Nanobody substitutions against a Flavobacteriaceae STAS/SEC14 domain protein

The target is a STAS/SEC14 domain-containing protein from Flavobacteriaceae, possibly one domain of it: MSKHVILDFAKITIQECFMIEEINKGVHLTPKHHKTLGKVCSKYFSSTPFIIISHRINSYSVDPIVHKKASENKNLMGFAVVASAPVARANAELEKLFLKKPFEIFETLNEAILWGEEIINTSSDTAT

The starting nanobody, numbered sequentially like the target, is: EVQLVESGGGLVQAGGSLRLSCVASGITLSGRILAWYRQPPGNERDWVATIVGSRLGYADSVKGRFTVSRDNAKNTLYLQMNSLEPEDTATYYCWDFGLDIWGQGTLVTVSS

Predicted structure:
């Protein structure tokens, strides 16, 4: 079962442990947008471990400080970027440097989902 | 004590150039993740440029006009700003990602 949230700058899909973000074309993602996304996270995940998947079907940019702020969320276990174009993948590699969480780049949504499931399951299996 | 101090701001005509400096004390800038941000009057801080080792990133609004660089011998971060536009008017800040510290800012005013 998935839930859908429409924001003026993004479409969000909440599905199991995933927050799948599709940011609108031409948006420059700022700390203000991050605060709005954080309210969505709090509503649906609260204290539950979760994965963000940035599904980059549109071209947009991210202020690096957004990733630094996201690193402060104890429940964020991983961040996946789904992008196929080589330039888009190279840009995401630079973004990776600003997130102090597992961060990976995939060509397909299915790959990102499998990766995120592994992270969540591994955290559970180490029995903290 | 770790400090970042920006300088080089001022009044310039549209089309002109300025070079901003950010001098660090208490830390060595080599190998650090560093950025320039700017805050236009009445607005929030906006990302301008990032340097990590030899890798550079720029906001779309400044690509081709601004260049970020670092001189490790002088422990200084630079922002070369060319083809300045009135929309570039802002207070410019340098930022160290690892320590989450900012300089005091240097004001750039671009007149039309």
């Amino acid at each position: 079962m998935s839930k859908h949230v429409i924001l003026d700058f993004a479409k969000i899909t909440i599905q199991e442990c995933f927050m799948i973000e599709e940011i609108n074309k031409g948006v420059h993602l700022t700390p203000k947008h991050h605060k709005t996304l954080g309210k969505v996270c709090s509503k649906y995940f609260s204290s539950t471990p979760f994965i963000i998947i940035s599904h980059r079907i549109n071209s947009y940019s991210v202020d690096p400080i957004v990733h630094k702020k996201a690193s402060e969320n104890k429940n964020l276990m991983g961040f996946a970027v789904v992008a196929s174009a080589p330039v888009a993948r190279a840009n995401a590699e630079l973004e990776k440097l600003f997130l102090k969480k597992p961060f990976e780049i995939f060509e397909t949504l299915n790959e990102a989902i499998l990766w995120g499931e592994e992270i969540i399951n591994t955290s559970s299996d180490t029995a903290t | 004590e770790v400090q970042l101090v920006e300088s080089g701001g001022g009044l310039v005509q549209a089309g002109g150039s300025l070079r901003l400096s950010c001098v660090a004390s208490g830390i060595t800038l080599s190998g650090r993740i560093l950025a320039w941000y700017r805050q236009p009057p009445g607005n929030e801080r906006d990302w301008v440029a990032t340097i990590v080792g030899s890798r550079l990133g720029y906001a779309d609004s400044v690509k081709g006009r601004f260049t970020v660089s670092r001189d490790n011998a002088k422990n200084t971060l630079y922002l070369q700003m060319n083809s300045l536009e009135p929309e570039d008017t802002a207070t410019y800040y340098c930022w160290d990602f690892g320590l989450d510290i900012w300089g005091q800012g240097t004001l750039v005013t671009v007149s039309s």

All structures and binding effects described here are inferred by computation, not observed in experiments.

Is the binder predicted to hold the target more tightly after changing Val52 to Met in CDR2?

Result: No, far less tightly. Val52 rests against the target's Leu97, whereas the methionine variant cannot be placed on the target with confidence. The longer side chain may not fit, though there are no reliable contacts to confirm this. The starting sequence remains the working design.

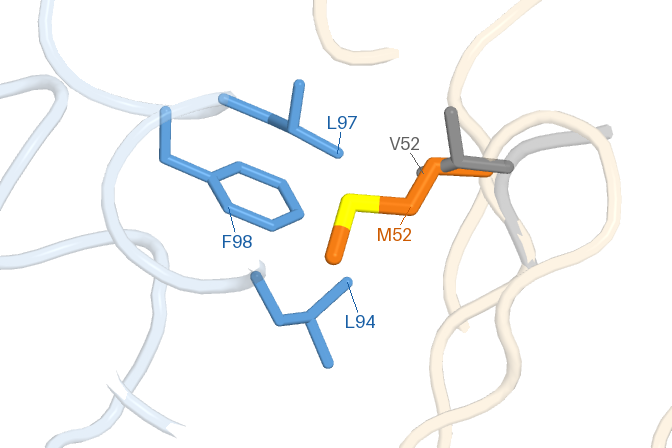
Val52 to Met is laid onto the earlier design's pose near the target's Leu94, Leu97 and Phe98, with the old side chain gray, the new one orange and target residues blue. Each close-up shows one of several predicted models, with close polar atoms joined by dashes; the discussion ignores those that don't recur across predictions.

Is predicted binding worse with Val52 to Ala and Gly53 to Asp in CDR2, plus Gly98 to Glu in CDR3?

Result: No, it is better. Ala52 only grazes the target's Leu97, and position 53 makes no lasting contact before or after. Glu98 forms a salt bridge with the target's Lys100, which glycine could not offer, and the backbone of the binder's Phe97 gains a hydrogen bond to the target's Lys68. The charge pair is a plausible contributor, but this trial cannot divide the credit. All three substitutions enter the working design.

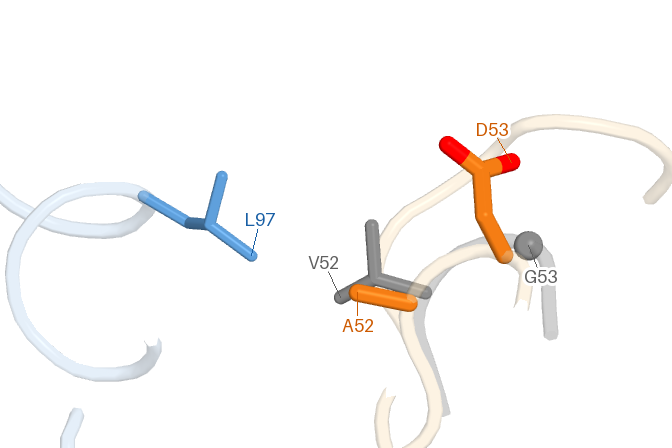
Val52 to Ala and Gly53 to Asp are shown with the target's Leu97.

How does predicted affinity respond to Phe97 to Val in CDR3?

Result: It rises. The phenylalanine lies against the target's Lys68, Phe98 and Lys100. Valine keeps the hydrophobic contact with Phe98 and the backbone hydrogen bond to Lys68, but no longer packs against the lysines. Elsewhere, the binder's Ile33 leaves Phe98, and its framework Asp46 gains a hydrogen bond to the target's His28 while coming close to the like-charged Asp63. The smaller side chain may let the binder settle more comfortably. Val97 is carried forward.

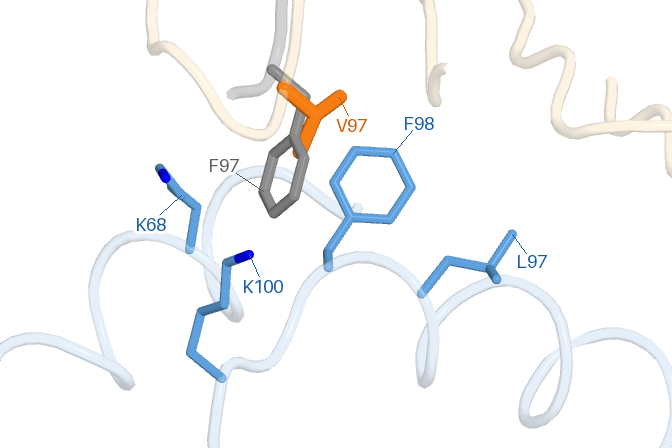
Phe97 to Val is shown with the target's Lys68, Leu97, Phe98 and Lys100.

In which direction, if any, does Glu98 to Met in CDR3 move predicted binding?

Result: Downward, and steeply. Methionine still reaches the target's Lys100, but has no charge with which to form the salt bridge. The hydrogen bonds from the binder's Val97 to Lys68 and from its Asp46 to His28 also disappear. This suggests that the acidic group helps anchor CDR3, so Glu98 stays.

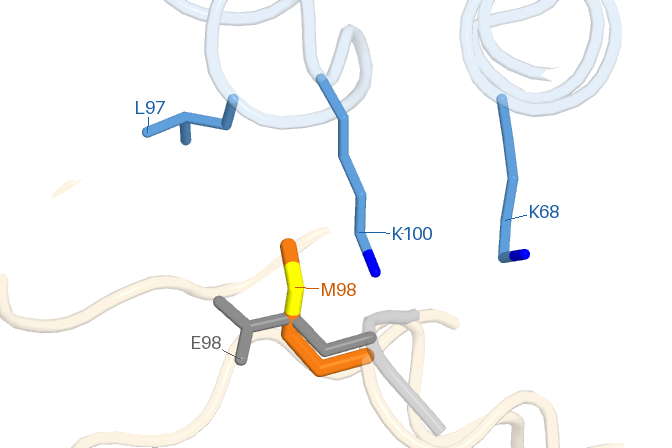
Glu98 to Met is shown with the target's Lys68, Leu97 and Lys100.

Is the Ala52 to Leu variant, altered in CDR2, expected to bind more tightly than the working design?

Result: No, much less tightly. Leucine makes fuller contact with the target's Leu97 than alanine does, yet the binder's Asp46 loses its hydrogen bond to His28. Taken with the earlier methionine, this suggests that position 52 has little room and that a large side chain displaces the binder. Ala52 is kept.

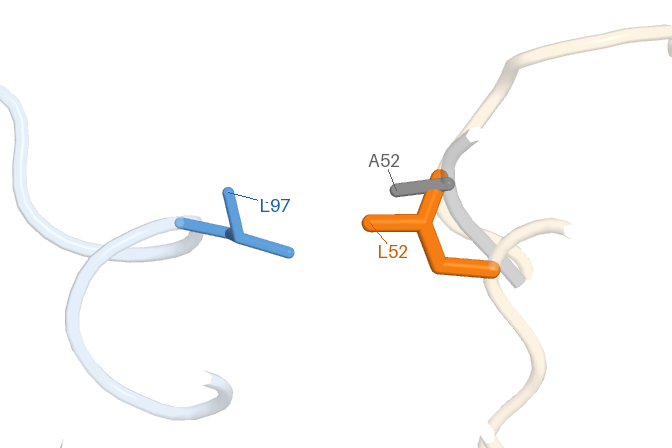
Ala52 to Leu is shown with the target's Leu97.

Does Arg55 to Met in CDR2 make the binder worse in the prediction?

Result: No, it makes it better. In the working design, Arg55 merely brushes the target's Leu97. Methionine lies against Glu93, Leu94 and Leu97 on a target helix. A flexible, uncharged side chain probably suits these exposed leucines better than one whose charged tip needs water or a partner. Met55 joins the working design.

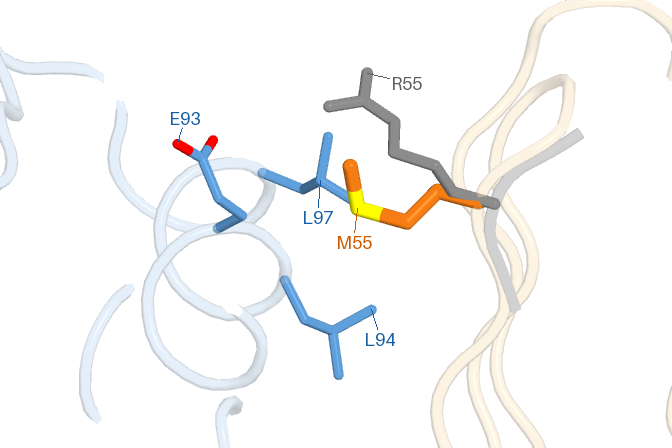
Arg55 to Met is shown with the target's Glu93, Leu94 and Leu97.

What change in predicted affinity follows from Thr50 to Ser in CDR2?

Result: It falls sharply. Threonine touches the target's Leu94 and Phe98, while serine, lacking its methyl group, keeps only Phe98. The binder's Trp47 also leaves Leu94 and its Asp46 loses the bond to His28, although Ile33 regains Phe98. The methyl group appears to support the packing around Leu94. Thr50 remains.

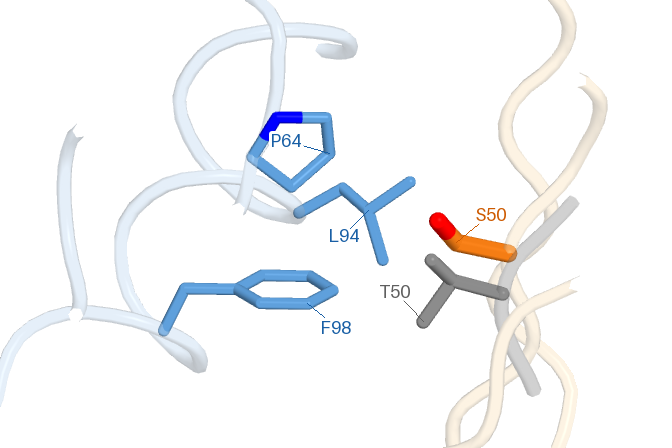
Thr50 to Ser is shown with the target's Pro64, Leu94 and Phe98.

Which way does modelled binding go with Thr50 to Ala and Gly57 to Asp in CDR2, together with Asp100 to Arg in CDR3?

Result: Far downward. No dependable pose emerges, so the new contacts are unknown. In the working design, Thr50 meets the target's Leu94 and Phe98, Gly57 skims Leu94, and Asp100 lies against Lys68. The substitutions trim a packing side chain, add charge beside a leucine and put a positive group near a lysine. Any of these could be responsible, and none is kept.

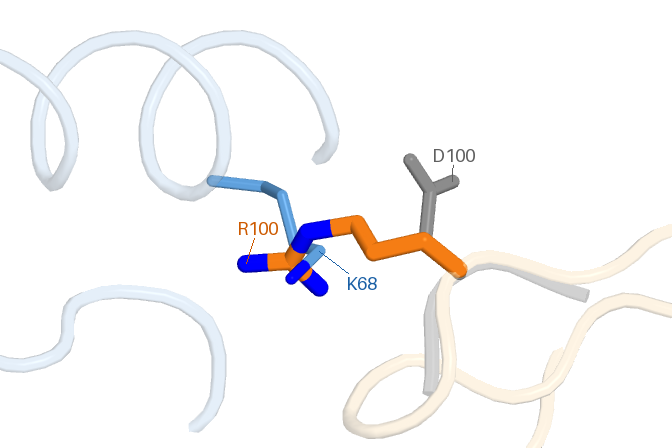
Asp100 to Arg is laid onto the earlier design's pose beside the target's Lys68.

Does Ser30 to Arg in CDR1 give tighter predicted binding than the working design?

Result: No, it is about as tight. Neither side chain makes a sustained contact with the target. A salt bridge appears elsewhere, between the binder's Glu44 and the target's Lys32, but brings no evident benefit. The working design keeps Ser30.

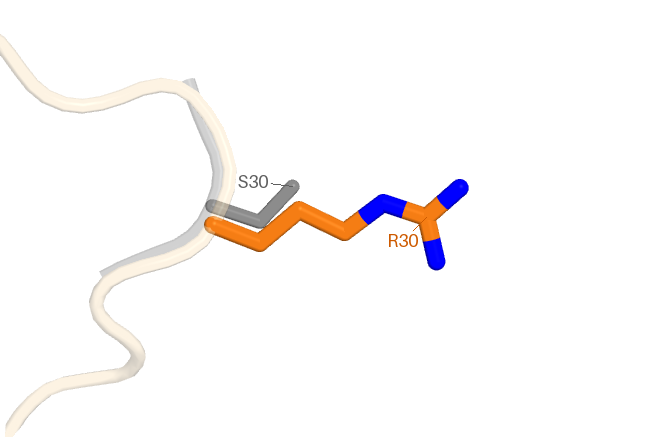
Ser30 to Arg is shown, with no target residue near enough to draw.

Is the variant with Leu29 to Ile in CDR1 predicted to be a worse binder?

Result: No, it is roughly equivalent. Both residues stay clear of the target, and exchanging similar hydrophobic side chains away from the interface would be expected to matter little. Leu29 is retained.

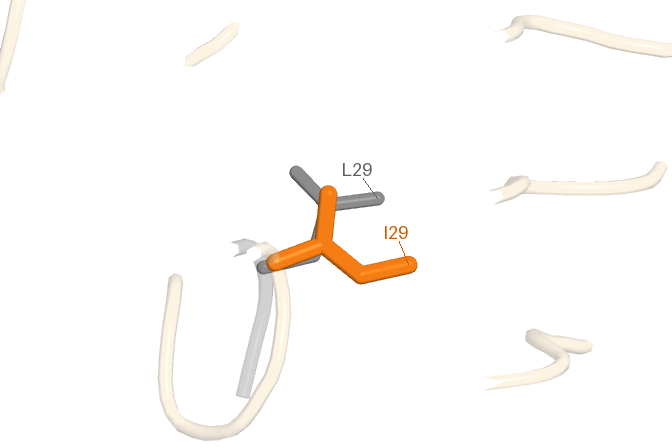
Leu29 to Ile is shown, with no target residue within drawing range.

What happens to predicted affinity with Met55 to Arg and Gly57 to Ser in CDR2, plus Val97 to Phe in CDR3?

Result: It drops a long way. Arg55 keeps the target's Leu94 but gives up Glu93 and Leu97, and Ser57 lacks even glycine's light touch on Leu94. The binder's Phe97 packs against Lys68 as well as Phe98. Elsewhere, the binder's Glu98 gains a backbone hydrogen bond to Lys68, but the links from Trp47 to Leu94 and Asp46 to His28 are lost, and its Asp100 nears the target's like-charged Glu72. Two of these substitutions undo earlier gains, so Ser57 cannot be judged separately. The working design is unchanged.

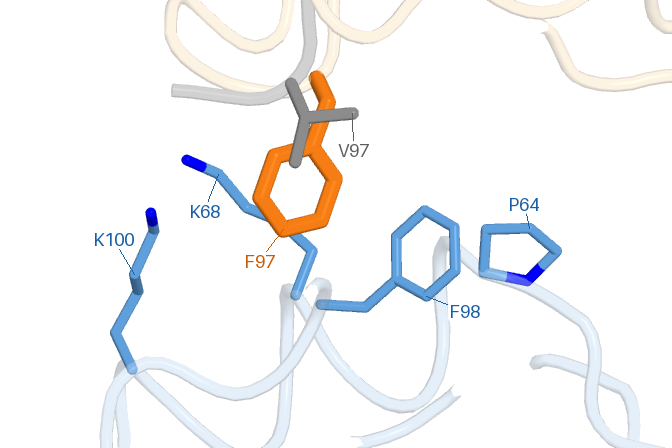
Val97 to Phe is shown with the target's Pro64, Lys68, Phe98 and Lys100.

Does Gly31 to Asn in CDR1 shift computed binding up or down?

Result: There is no clear shift. Neither glycine nor asparagine engages the target steadily, so the added amide has no partner there. Gly31 stays.

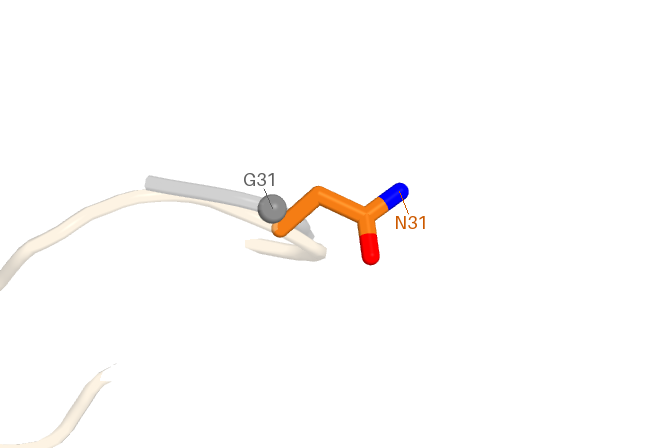
Gly31 to Asn is shown, with no target residue close enough to include.

With Thr50 to Val in CDR2, is the binder modelled as gripping the target more tightly?

Result: No, about equally tightly. Valine has nearly threonine's shape, with a methyl in place of the hydroxyl. It keeps the target's Leu94 and Phe98 and adds Leu97, while the binder's Glu98 gains a backbone hydrogen bond to Lys68. Set beside serine, this suggests that the branched shape matters and the hydroxyl is dispensable. The working design continues with Thr50.

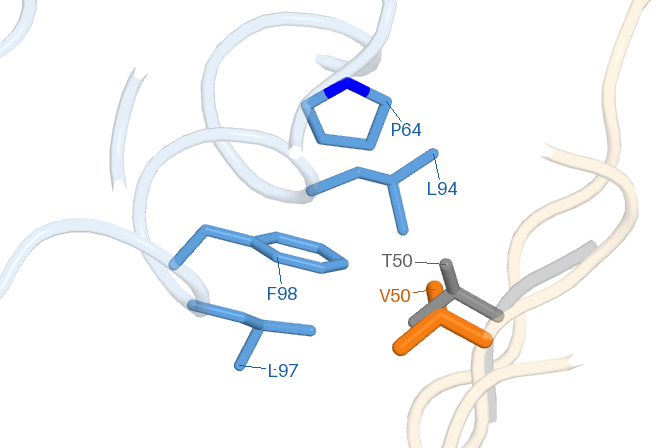
Thr50 to Val is shown with the target's Pro64, Leu94, Leu97 and Phe98.

Is predicted binding worse with Gly57 to Asp in CDR2 on its own?

Result: Yes, much worse. Where glycine only skims the target's Leu94, aspartate presses against it. The binder's Trp47 loses that leucine and its Asp46 loses the bond to His28, while Ile33 returns to Phe98. A carboxylate is probably a poor neighbor for this hydrophobic spot, and the loop may also need glycine's backbone freedom. Gly57 is kept.

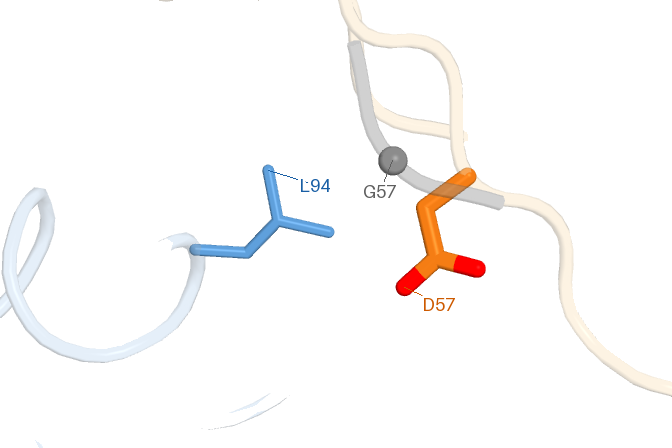
Gly57 to Asp is shown with the target's Leu94.

How is predicted affinity affected by Gly57 to Ala in CDR2, combined with Val97 to Ile and Glu98 to Ser in CDR3?

Result: It falls greatly. The variant has no trustworthy pose. It adds bulk where the binder meets the target's Leu94 and Phe98, and removes the charge that pairs with Lys100. Losing that charge was costly with methionine too, but the separate effects cannot be resolved here. None is carried forward.

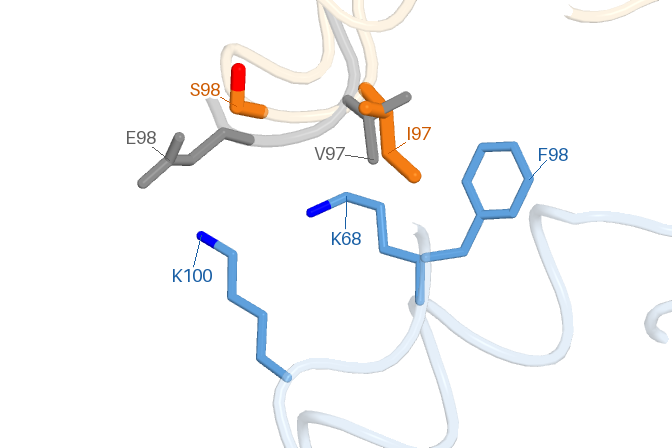
Val97 to Ile and Glu98 to Ser are shown with the target's Lys68, Phe98 and Lys100.

In what direction does Trp95 to Leu, at the base of CDR3, take predicted binding?

Result: Downward. The broad tryptophan ring spans the target's Ile65, Lys68 and Phe98, whereas leucine only just reaches Ile65. The binder's Trp102 also loses Ile65, and its Asp46 no longer bonds to His28. Hydrophobic character alone seems insufficient without the ring's area. Trp95 remains.

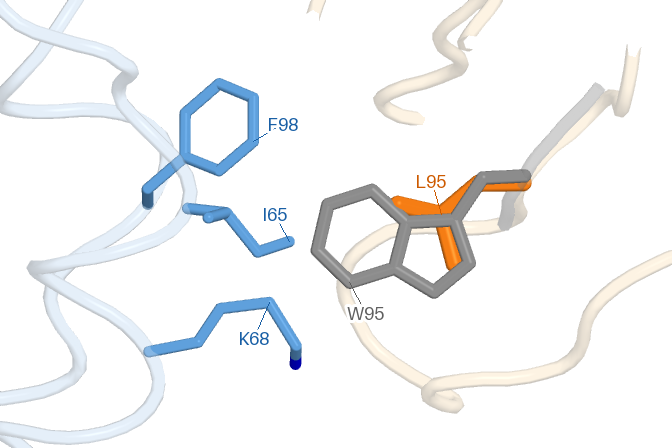
Trp95 to Leu is shown with the target's Ile65, Lys68 and Phe98.

Is tighter binding predicted for Val97 to Ile in CDR3 alone?

Result: No, it is less tight. Isoleucine keeps both the backbone hydrogen bond to the target's Lys68 and the packing against Phe98, so the contacts do not explain the loss. Since phenylalanine also trails valine, space here may be limited. Val97 stays.

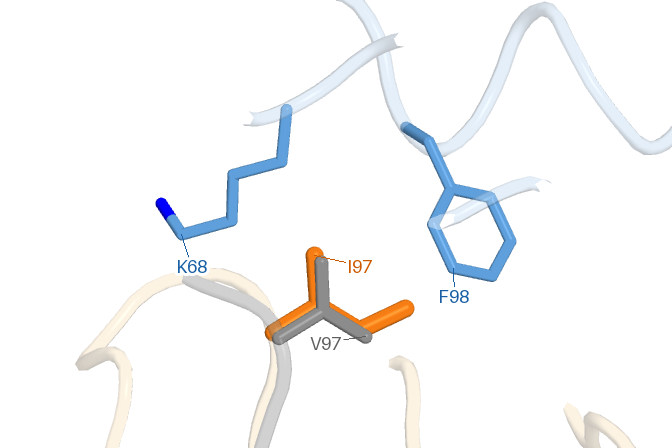
Val97 to Ile is shown with the target's Lys68 and Phe98.

Is the binder predicted to be worse with Ile33 to Asp in CDR1, Gly57 to Ala in CDR2 and Asp100 to Gln in CDR3?

Result: Yes, it is worse. The binder adopts a different pose. Ile33 lies on the target's Leu97, but Asp33 sits against Ile65 and Lys68 and forms a salt bridge with that lysine. Ala57 meets Pro64 instead of Leu94, and Gln100 loses the aspartate's contact with Lys68. The new salt bridge apparently does not repay the rearrangement, for which no one substitution can be blamed. All three are dropped.

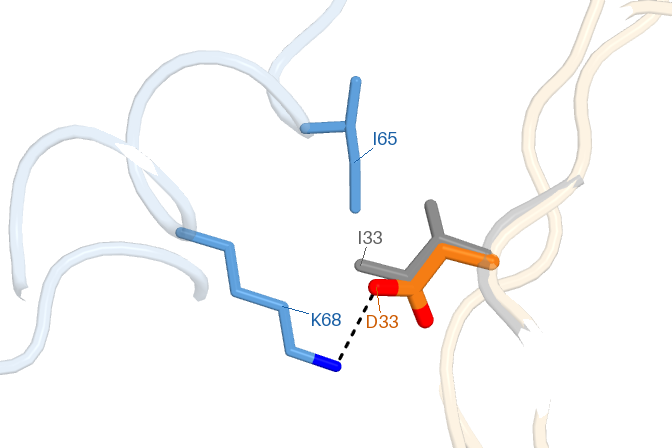
Ile33 to Asp is shown with the target's Ile65 and Lys68, the old binder laid onto the new pose.

What does Asp100 to Ser in CDR3 do to predicted affinity?

Result: It lowers it greatly. Aspartate rests against the target's Lys68, which serine hardly reaches, and a new backbone hydrogen bond between the binder's Glu98 and Lys68 does not compensate. Although Asp100 shows no salt bridge, its negative charge near the lysine may help, as may its greater length. Asp100 is retained.

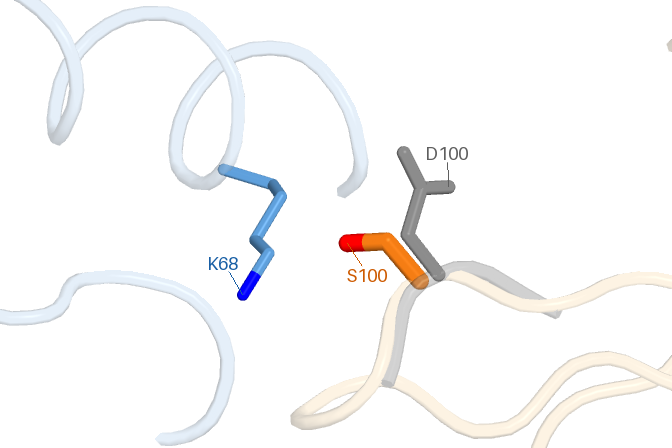
Asp100 to Ser is shown with the target's Lys68.

The best design overall carries Val52 to Ala, Gly53 to Asp, Arg55 to Met, Phe97 to Val and Gly98 to Glu. It is predicted to bind far better than the starting nanobody, with a confidently modelled interface. Its sequence is: EVQLVESGGGLVQAGGSLRLSCVASGITLSGRILAWYRQPPGNERDWVATIADSMLGYADSVKGRFTVSRDNAKNTLYLQMNSLEPEDTATYYCWDVELDIWGQGTLVTVSS

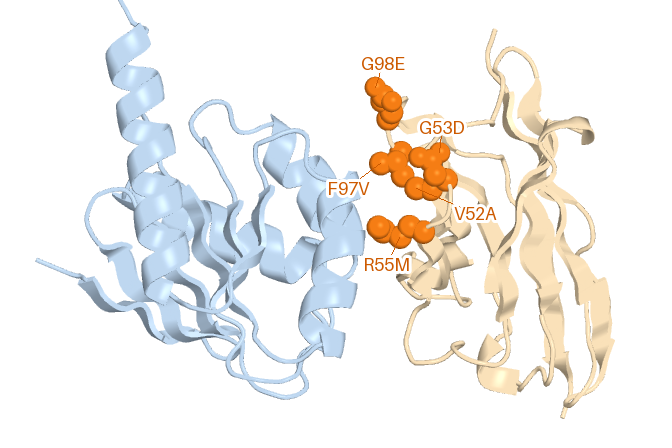
The final complex is shown with the target pale blue, the binder pale orange and the side chains that differ from the start as orange spheres.

The predictions favor closely fitted, largely hydrophobic cover for the target's Leu94, Leu97, Phe98 and Ile65. On the binder, that means a branched threonine or valine at 50, methionine at 55, a broad tryptophan at 95 and a compact valine at 97. They also favor the acidic Glu98 and Asp100 facing the target's Lys100 and Lys68, respectively.

The binder's framework completes the modelled interface. Tyr37 hydrogen bonds to the target's Asp63 and the backbone of Ile65, Trp47 covers Pro64 and Leu94, Trp102 meets Ile65, and Asp46 bonds to His28. These positions were not varied, so their side chain preferences are untested.

The predictions argue against large side chains at binder position 52, anything bulkier than valine at 97, shrinking 50 or 95, and removing the acids at 98 and 100. Glycine is the safest choice at 57, where aspartate is especially costly, while the substitutions tried at 29 to 31 make little predicted difference.